# A nanobody against a Roadblock/LAMTOR2 domain protein

The target is a Roadblock/LAMTOR2 domain-containing protein from Nitrosotalea, and its sequence may represent one domain of a larger protein. The site spans a loop, an adjoining strand and the face of a helix. The binder is a 125-residue nanobody, numbered sequentially along its chain rather than by an antibody convention.

Target sequence: MNLEKICDEIMKSDGEITLVAVSYRADYSFKEREGIKSLQTKEEIEKSLADASLRWVTRRSHRTLGEPLYAMAKYEKAKRITAPLGRYGIILCAVLPNSDAEKIATKIIKLAKKYSDS

Starting nanobody: EVQLVESGGGLVEAGGSLRLSCVASGLTLSDYVVAWFRQVPGQEREFVSHIWWSGTITYYADSVKGRFTISRDNAKNAMYLQMNELKPDDTAVYYCAAKEYDGSVSSSPEKYGFWGQGTQVTVSS

Co-folded model of the target and the binder:
């Protein structure tokens, strides 16, 4: 799975995305939008991605609700979107604080399905 | 001049342990993604283990998980691989590898630009 290409495609899907981080098994990649001051250090991005992966395990345990599709957290300076990438991966995006996060999440989920497992 | 120098290989009986070291010069390991790979002659290099860039998350190939432990010592500019419960199938040349951190960590050997000379590990039955 080419994580760098996935990051590029997600970043291009919406101009309000400021960060894309993707993990799949042992690998990860992230991309920040050029010309925008980063809100997190590279170390903080790495930790956020690892934490998002752990939280996703918890979300899958709520079986009566069905499969989780995406999660969103709203912060004063950004919105964060988390979505699955196949069986073993996670997508974590930061978007501008006034973005329509549900619309962006829908684009991310559709893109992620191109790389879904079999 | 960048150099990665592996050490700690050798001959060991099945069930034994070895500790591999990789000492870097000409680069600061904390700015790089570092990994261990191994190769049997006639086969492609196989991912063994790496540490995510910040140093807090470790990953292992399924074939070594639970037996091998990777660590890093930034003060000594070194990375280590503790290999326990060694099996004949672990016989290989072990390589330390590094790539400049560009926002990704990979288990694919073609992504790595700096390589050590390798250290032979031979596990006898």
């Amino acid at each position: 799975m080419n994580l760098e290409k996935i990051c590029d495609e997600i970043m291009k899907s919406d101009g309000e995305i400021t960060l894309v981080a993707v993990s799949y098994r042992a690998d990860y990649s992230f991309k920040e939008r050029e010309g925008i001051k980063s809100l997190q250090t590279k170390e903080e991005i790495e930790k956020s991605l690892a934490d998002a992966s752990l939280r996703w395990v918890t979300r899958r345990s709520h079986r009566t609700l069905g499969e989780p599709l995406y999660a969103m957290a709203k912060y004063e300076k950004a919105k964060r979107i988390t979505a699955p990438l196949g069986r073993y991966g996670i997508i974590l995006c930061a978007v501008l604080p006034n973005s329509d996060a549900e619309k962006i999440a829908t684009k991310i989920i559709k893109l992620a399905k191109k790389y879904s497992d079999s | 001049e960048v150099q990665l120098v592996e050490s700690g290989g050798g001959l060991v009986e099945a069930g034994g342990s070895l500790r591999l070291s990789c000492v870097a010069s000409g680069l600061t390991l904390s700015d790089y993604v570092v990994a261990w790979f191994r190769q049997v002659p006639g086969q492609e290099r196989e991912f063994v283990s790496h540490i995510w860039w910040s140093g807090t998350i470790t990953y292992y190939a399924d074939s070594v998980k639970g037996r091998f432990t990777i660590s890093r010592d930034n003060a000594k500019n070194a990375m280590y691989l503790q290999m326990n419960e060694l099996k004949p199938d672990d016989t290989a040349v072990y390589y330390c590898a590094a790539k400049e951190y560009d926002g990704s960590v990979s288990s694919s050997p073609e992504k790595y630009g700096f390589w050590g000379q390798g250290t032979q590990v031979t596990v006898s039955s």

All structures and binding outcomes here are computed rather than measured.

In the starting model, the binder's CDR3 loop runs alongside target residues D27 to F30. CDR2 reaches the target helix around K42, E43 and E46 and, with nearby framework residues, meets the target loop at R25 and A26. Each trial makes one substitution in the baseline, meaning the best design so far, and is judged against it.

## Contacts with the helix and the strand

The first trial is W53R, in CDR2. The predicted verdict is a greatly impaired binder. Binder W53 packs against target K42 and E43, while its backbone hydrogen-bonds to target E46. With arginine, no reliable complex is modelled. A positive charge might seem suited to these glutamates, but it also approaches a lysine, and a flexible chain probably cannot replace the broad indole surface.

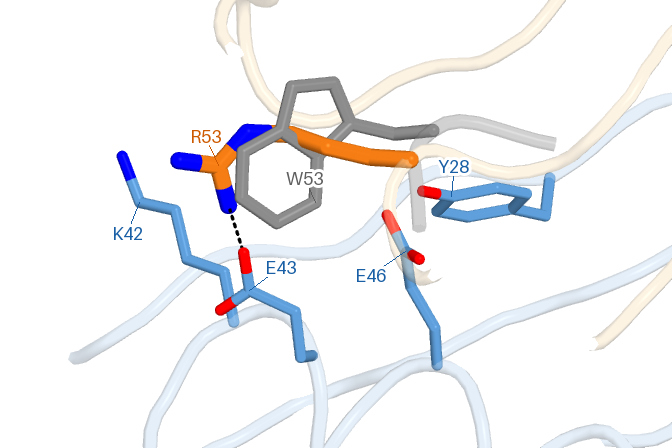
W53R beside target Y28, K42, E43 and E46, with the old side chain gray, the new one orange and target residues blue. Each close-up shows one of several predicted models, with close polar atoms joined by dashes; the text counts only contacts that most of the models share.

After S107W, in CDR3, predicted binding deteriorates sharply. Binder S107 hydrogen-bonds to target D27 through both backbone and side chain, whereas the tryptophan variant has no dependable placement on the target. A small hydroxyl is a natural partner for a carboxylate, and a large ring is likely to crowd it. The starting design remains the baseline.

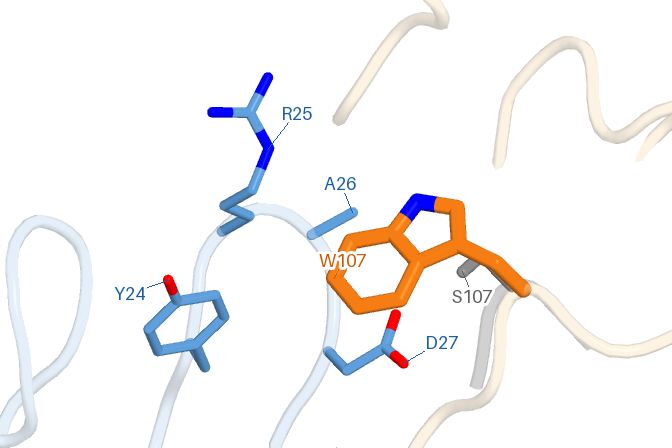
S107W, with the variant laid onto the earlier design's pose, near target Y24, R25, A26 and D27.

Given G103K, the variant is expected to surpass the baseline. Binder G103 offers only a backbone-to-backbone hydrogen bond with target F30. Lysine keeps that bond, packs against the F30 ring and forms a salt bridge with target E32. Both parts of the side chain appear useful: the hydrocarbon stem covers an aromatic surface and the charged tip reaches an acid. G103K is carried forward.

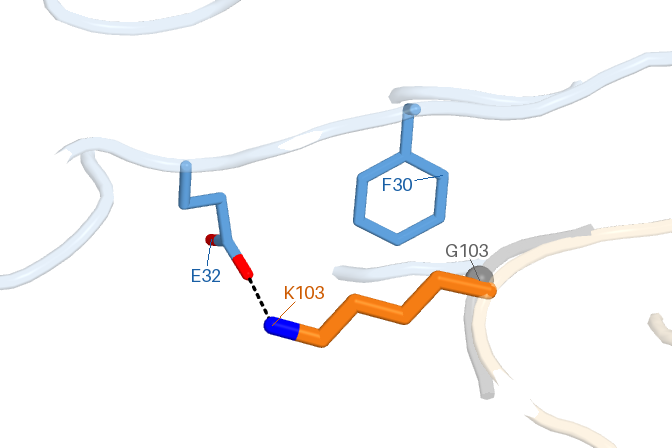
G103K beside target F30 and E32.

The next trial, Y101W, is predicted to yield an improved binder. Binder Y101 packs against target Y28 and hydrogen-bonds to it. Tryptophan gives up that bond but spreads its packing over target Y28, F30 and K42, and the wider coverage plausibly explains the gain.

Other contacts shift too. Binder D31 gains a salt bridge with target K42, and binder W53 trades its backbone bond to target E46 for side-chain bonds to E46 and the K42 backbone. Binder W52 loses a hydrogen bond to target A26, while binder D102 no longer sits near the like charge of target E4. The baseline now carries G103K and Y101W.

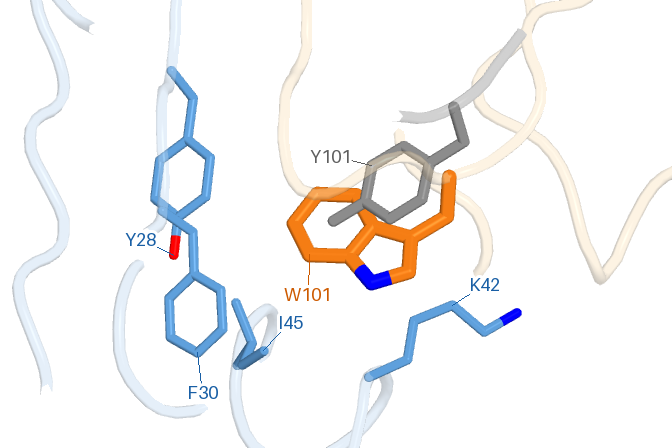
Y101W beside target Y28, F30, K42 and I45.

## The CDR2 turn

After G55T, modelled binding deteriorates. In the baseline, the backbone of binder G55 hydrogen-bonds to target E46, but threonine makes no persistent target contact. The D31 salt bridge and the W53 side-chain bonds on the binder also disappear, despite some new contacts elsewhere. Glycine can adopt backbone angles that are difficult for other residues, and this turn may need them.

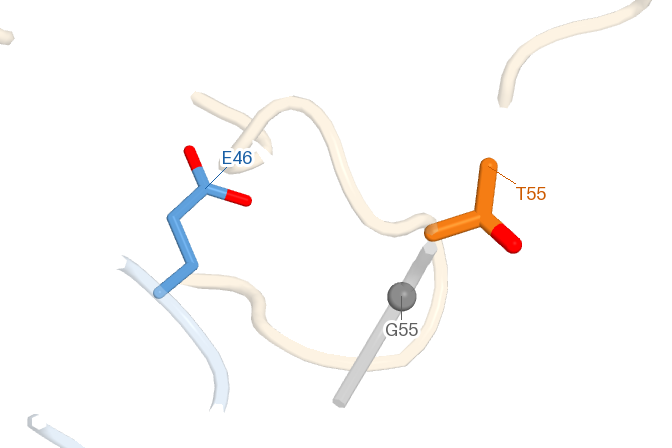
G55T beside target E46.

With G55N, the variant is expected to fall far short of the baseline. Asparagine also fails to keep the glycine's bond to target E46, and the same contacts of binder D31 and W53 are lost. Asparagine often substitutes for glycine in turns, so the constraint here may involve space as well as backbone shape. Glycine stays.

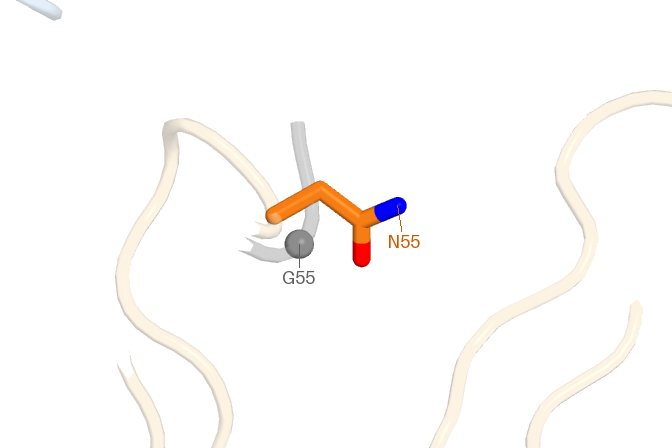
G55N, with the old binder laid onto the new pose and no target residue close enough to be drawn.

## CDR3 along the target strand

For K103Y, the predicted verdict is a much weaker binder. Tyrosine preserves the backbone bond and packing with target F30 and adds packing on target K42, but it cannot form the salt bridge with target E32. Binder D31 loses its own salt bridge, and binder D102 again approaches target E4. Added aromatic contact does not seem to repay these electrostatic costs.

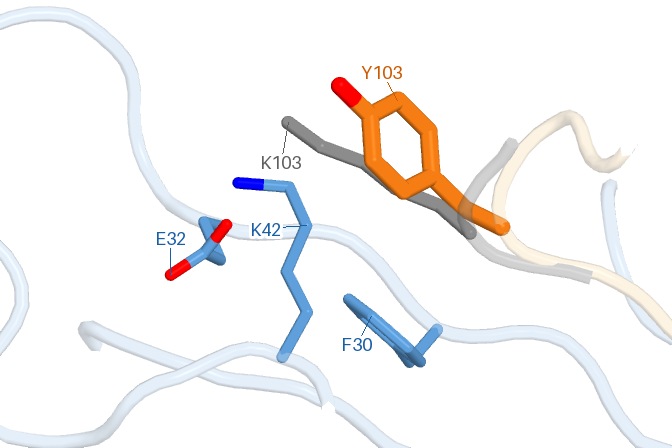
K103Y beside target F30, E32 and K42.

Predicted binding drops steeply after W101P. The tryptophan spans target Y28, F30 and K42, and with proline the model cannot place the binder confidently. Proline removes most of that packing surface and restricts the backbone, either of which could unsettle CDR3.

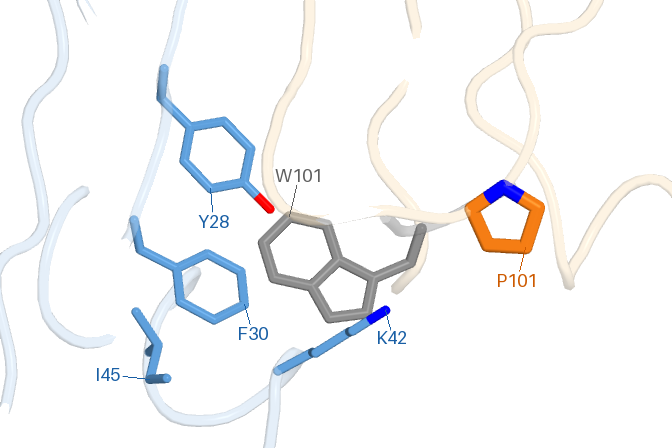
W101P beside target Y28, F30, K42 and I45.

Given W101R, the variant is also expected to bind far less well than the baseline. No convincing complex emerges. Arginine is long enough to reach the patch, but it would replace an aromatic ring with a positive charge beside target K42. Taken with tyrosine and proline, this suggests a preference for a broad, uncharged ring. W101 is retained.

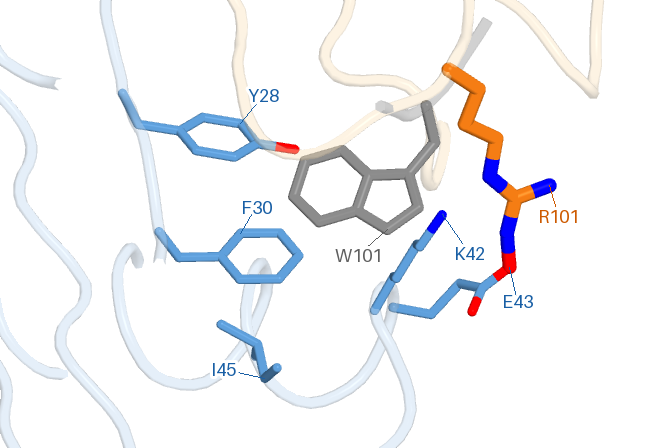
W101R beside target Y28, F30, K42, E43 and I45.

The V105S trial gives a strongly impaired binder in the prediction. Serine keeps the backbone hydrogen bond to target Y28 but loses valine's packing against it. Binder W101 also loses contact with Y28, and binder K103 loses its backbone bond to target F30. Although binder V33 and W53 now touch Y28, the small hydrophobic valine appears important for seating CDR3.

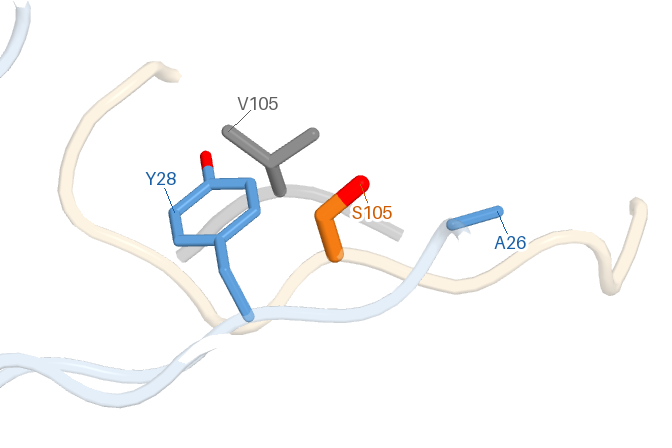
V105S beside target A26 and Y28.

## CDR1 and the helix lysine

After D31N, predicted binding remains comparable. The salt bridge from binder D31 to target K42 becomes a hydrogen bond from asparagine. The two side chains are similar in size, and a neutral oxygen acceptor apparently serves about as well as a charged one. With no clear gain, the baseline keeps aspartate.

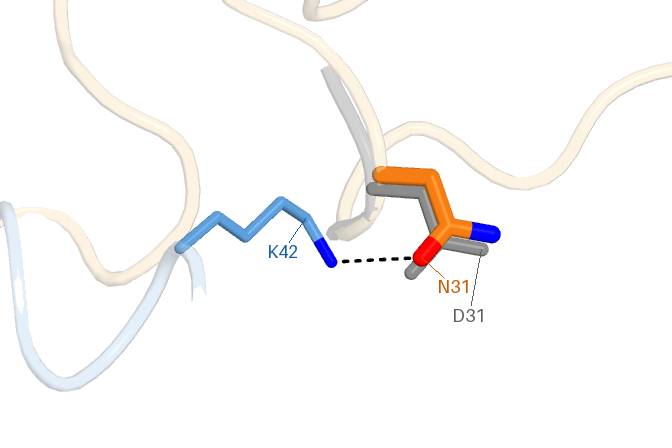
D31N beside target K42.

With D31G, the variant is expected to fall short of the baseline. The salt bridge is gone, and glycine only grazes target K42. Read alongside asparagine, this suggests that a polar side chain reaching the lysine matters more than the charge itself.

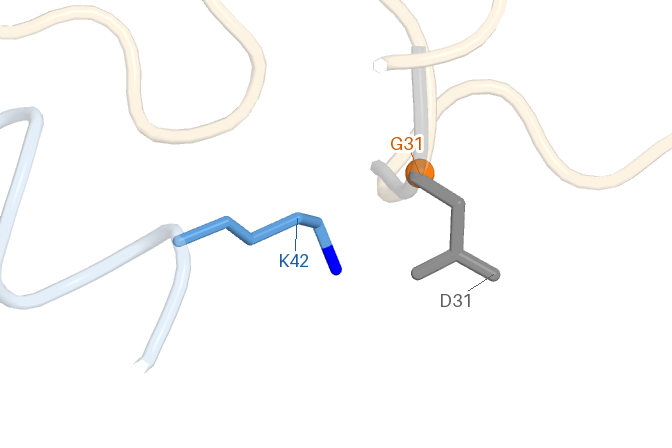
D31G beside target K42.

## Polar partners of CDR3

For S104D, the computed verdict is a far poorer binder. Binder S104 makes only glancing contact with target Y28 and S29. Aspartate gains a hydrogen bond to S29 but brings a negative charge close to target E4, and binder T56 loses a hydrogen bond to target E46. Repulsion is the likely cost, showing how a position with little contact can still be constrained.

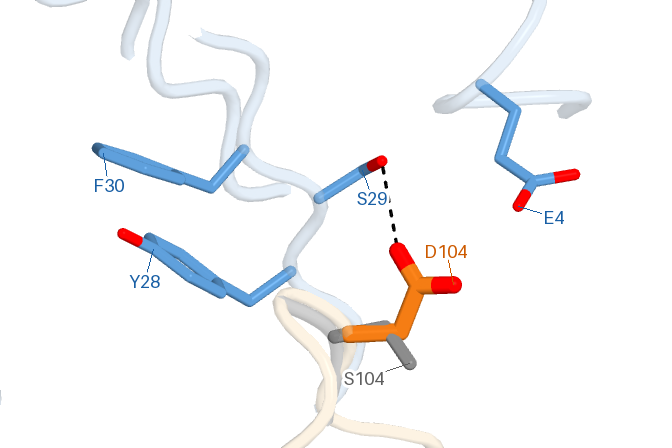
S104D beside target E4, Y28, S29 and F30.

Modelled binding deteriorates severely after K103L. Lysine's contacts with target F30 and E32 give way to a complex too uncertain to interpret. Leucine could in principle pack on F30 but, like tyrosine, has no charge to offer E32. Both results are consistent with lysine's value lying in its reach and positive tip.

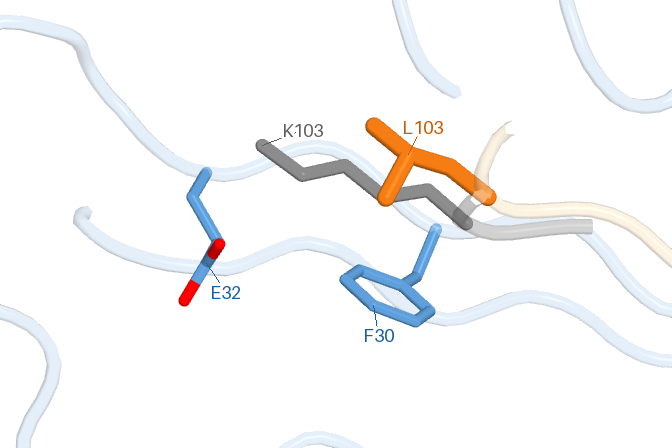
K103L beside target F30 and E32.

Given S107N, the variant is expected to trail the baseline by a wide margin. Asparagine keeps the backbone bond to target D27 but loses the side-chain bond. Packing of binder W101 on target Y28 and of binder K103 on target F30 also disappears. Since both larger replacements fare badly, the position probably needs serine's compact geometry, and polarity alone is insufficient. The baseline is unchanged.

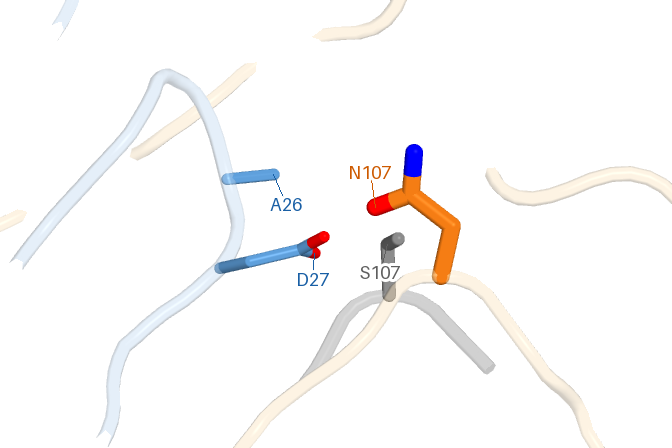
S107N beside target A26 and D27.

## CDR2 between helix and loop

The G55S trial is predicted to produce a heavily impaired binder. Serine scarcely contacts target E46, where glycine makes a backbone bond, and the D31 salt bridge and W53 side-chain bonds of the binder are lost again. Even a small side chain seems to disturb this turn, although the contacts do not explain why threonine costs less than serine or asparagine.

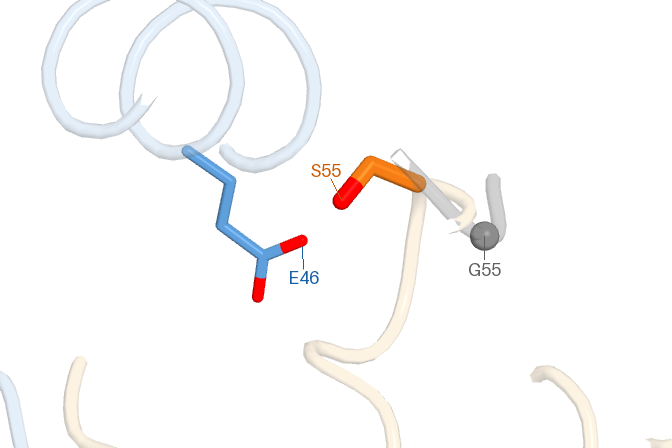
G55S beside target E46.

After Y59W, predicted binding falls substantially. Binder Y59 hydrogen-bonds to target R25 and packs on R25 and A26. Tryptophan keeps the packing, bonds to the R25 backbone instead, and adds packing and a hydrogen bond with target Y28. However, binder W101 loses its packing on Y28, and binder T56 a hydrogen bond to target E46. The larger ring may gain its contacts by displacing more valuable ones.

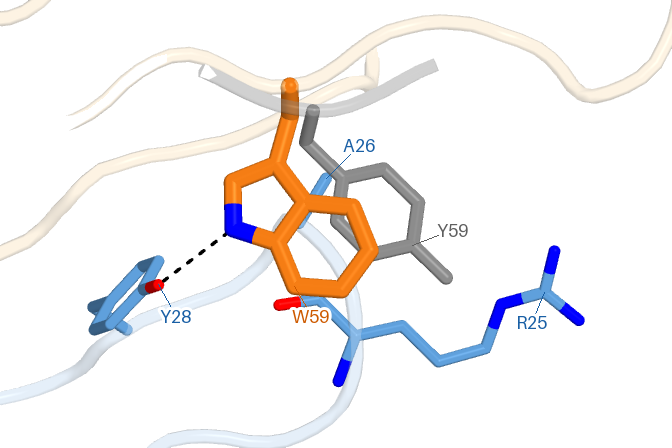
Y59W beside target R25, A26 and Y28.

With W53L, the variant is expected to fall well short of the baseline. Binder W53 packs on target K42 and E46 and hydrogen-bonds to both. Leucine retains K42 packing and makes a backbone bond to E46, but its side chain cannot donate a hydrogen bond. Binder G55 and T56 lose their backbone bonds to target E46, and binder D31 loses its salt bridge. Together with arginine, this suggests a need for both a flat surface and a donor, which tryptophan combines.

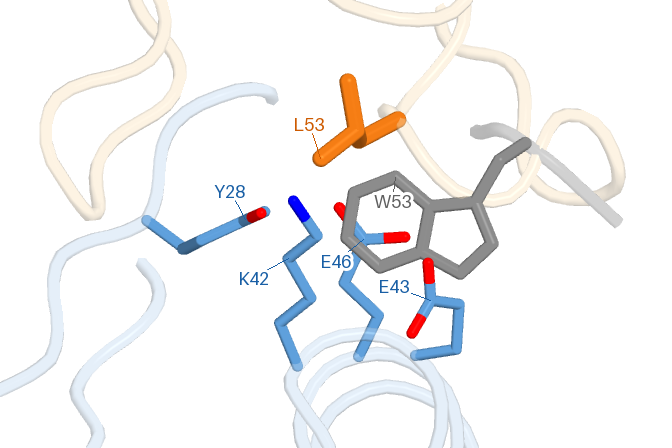
W53L beside target Y28, K42, E43 and E46.

## What the target asks of a binder

The best design carries G103K and Y101W. It is predicted to bind far better than the starting nanobody, and its interface is modelled with confidence.

Final nanobody: EVQLVESGGGLVEAGGSLRLSCVASGLTLSDYVVAWFRQVPGQEREFVSHIWWSGTITYYADSVKGRFTISRDNAKNAMYLQMNELKPDDTAVYYCAAKEWDKSVSSSPEKYGFWGQGTQVTVSS

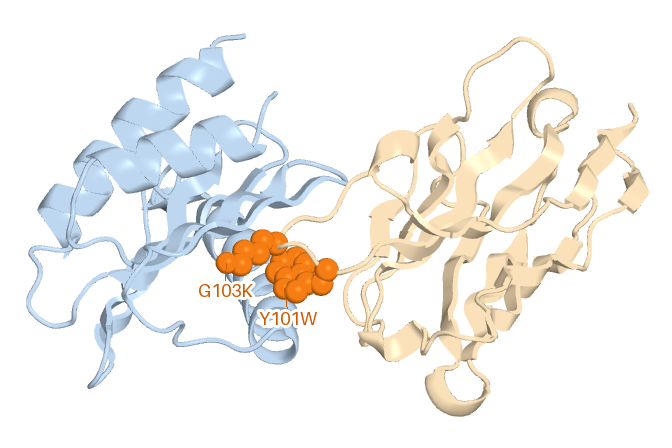
The whole final complex, with the target pale blue, the binder pale orange and side chains that differ from the start as orange spheres.

Along the target strand, the predictions favor a CDR3 that pairs its backbone with target Y28 and F30 and covers their rings. On the binder, this means tryptophan at 101, a small hydrophobic residue such as valine at 105, and lysine at 103 to reach target E32. Serine at binder position 107 suits target D27.

At the helix, they favor tryptophan at binder position 53 and glycine at 55, within a turn whose S54, G55 and T56 hydrogen-bond to target E46. Binder position 31 does best with aspartate or asparagine facing target K42. At the target loop, tyrosine is preferred to tryptophan at binder position 59. Binder F47, H50, W52, I57 and D62 also contribute contacts, but their preferences are untested.

The predictions disfavor arginine in place of either binder W53 or W101, a negative charge at binder position 104 near target E4, the side chains tried at 55, and added bulk at 107. A new contact appears worthwhile only when the surrounding interface can accommodate it.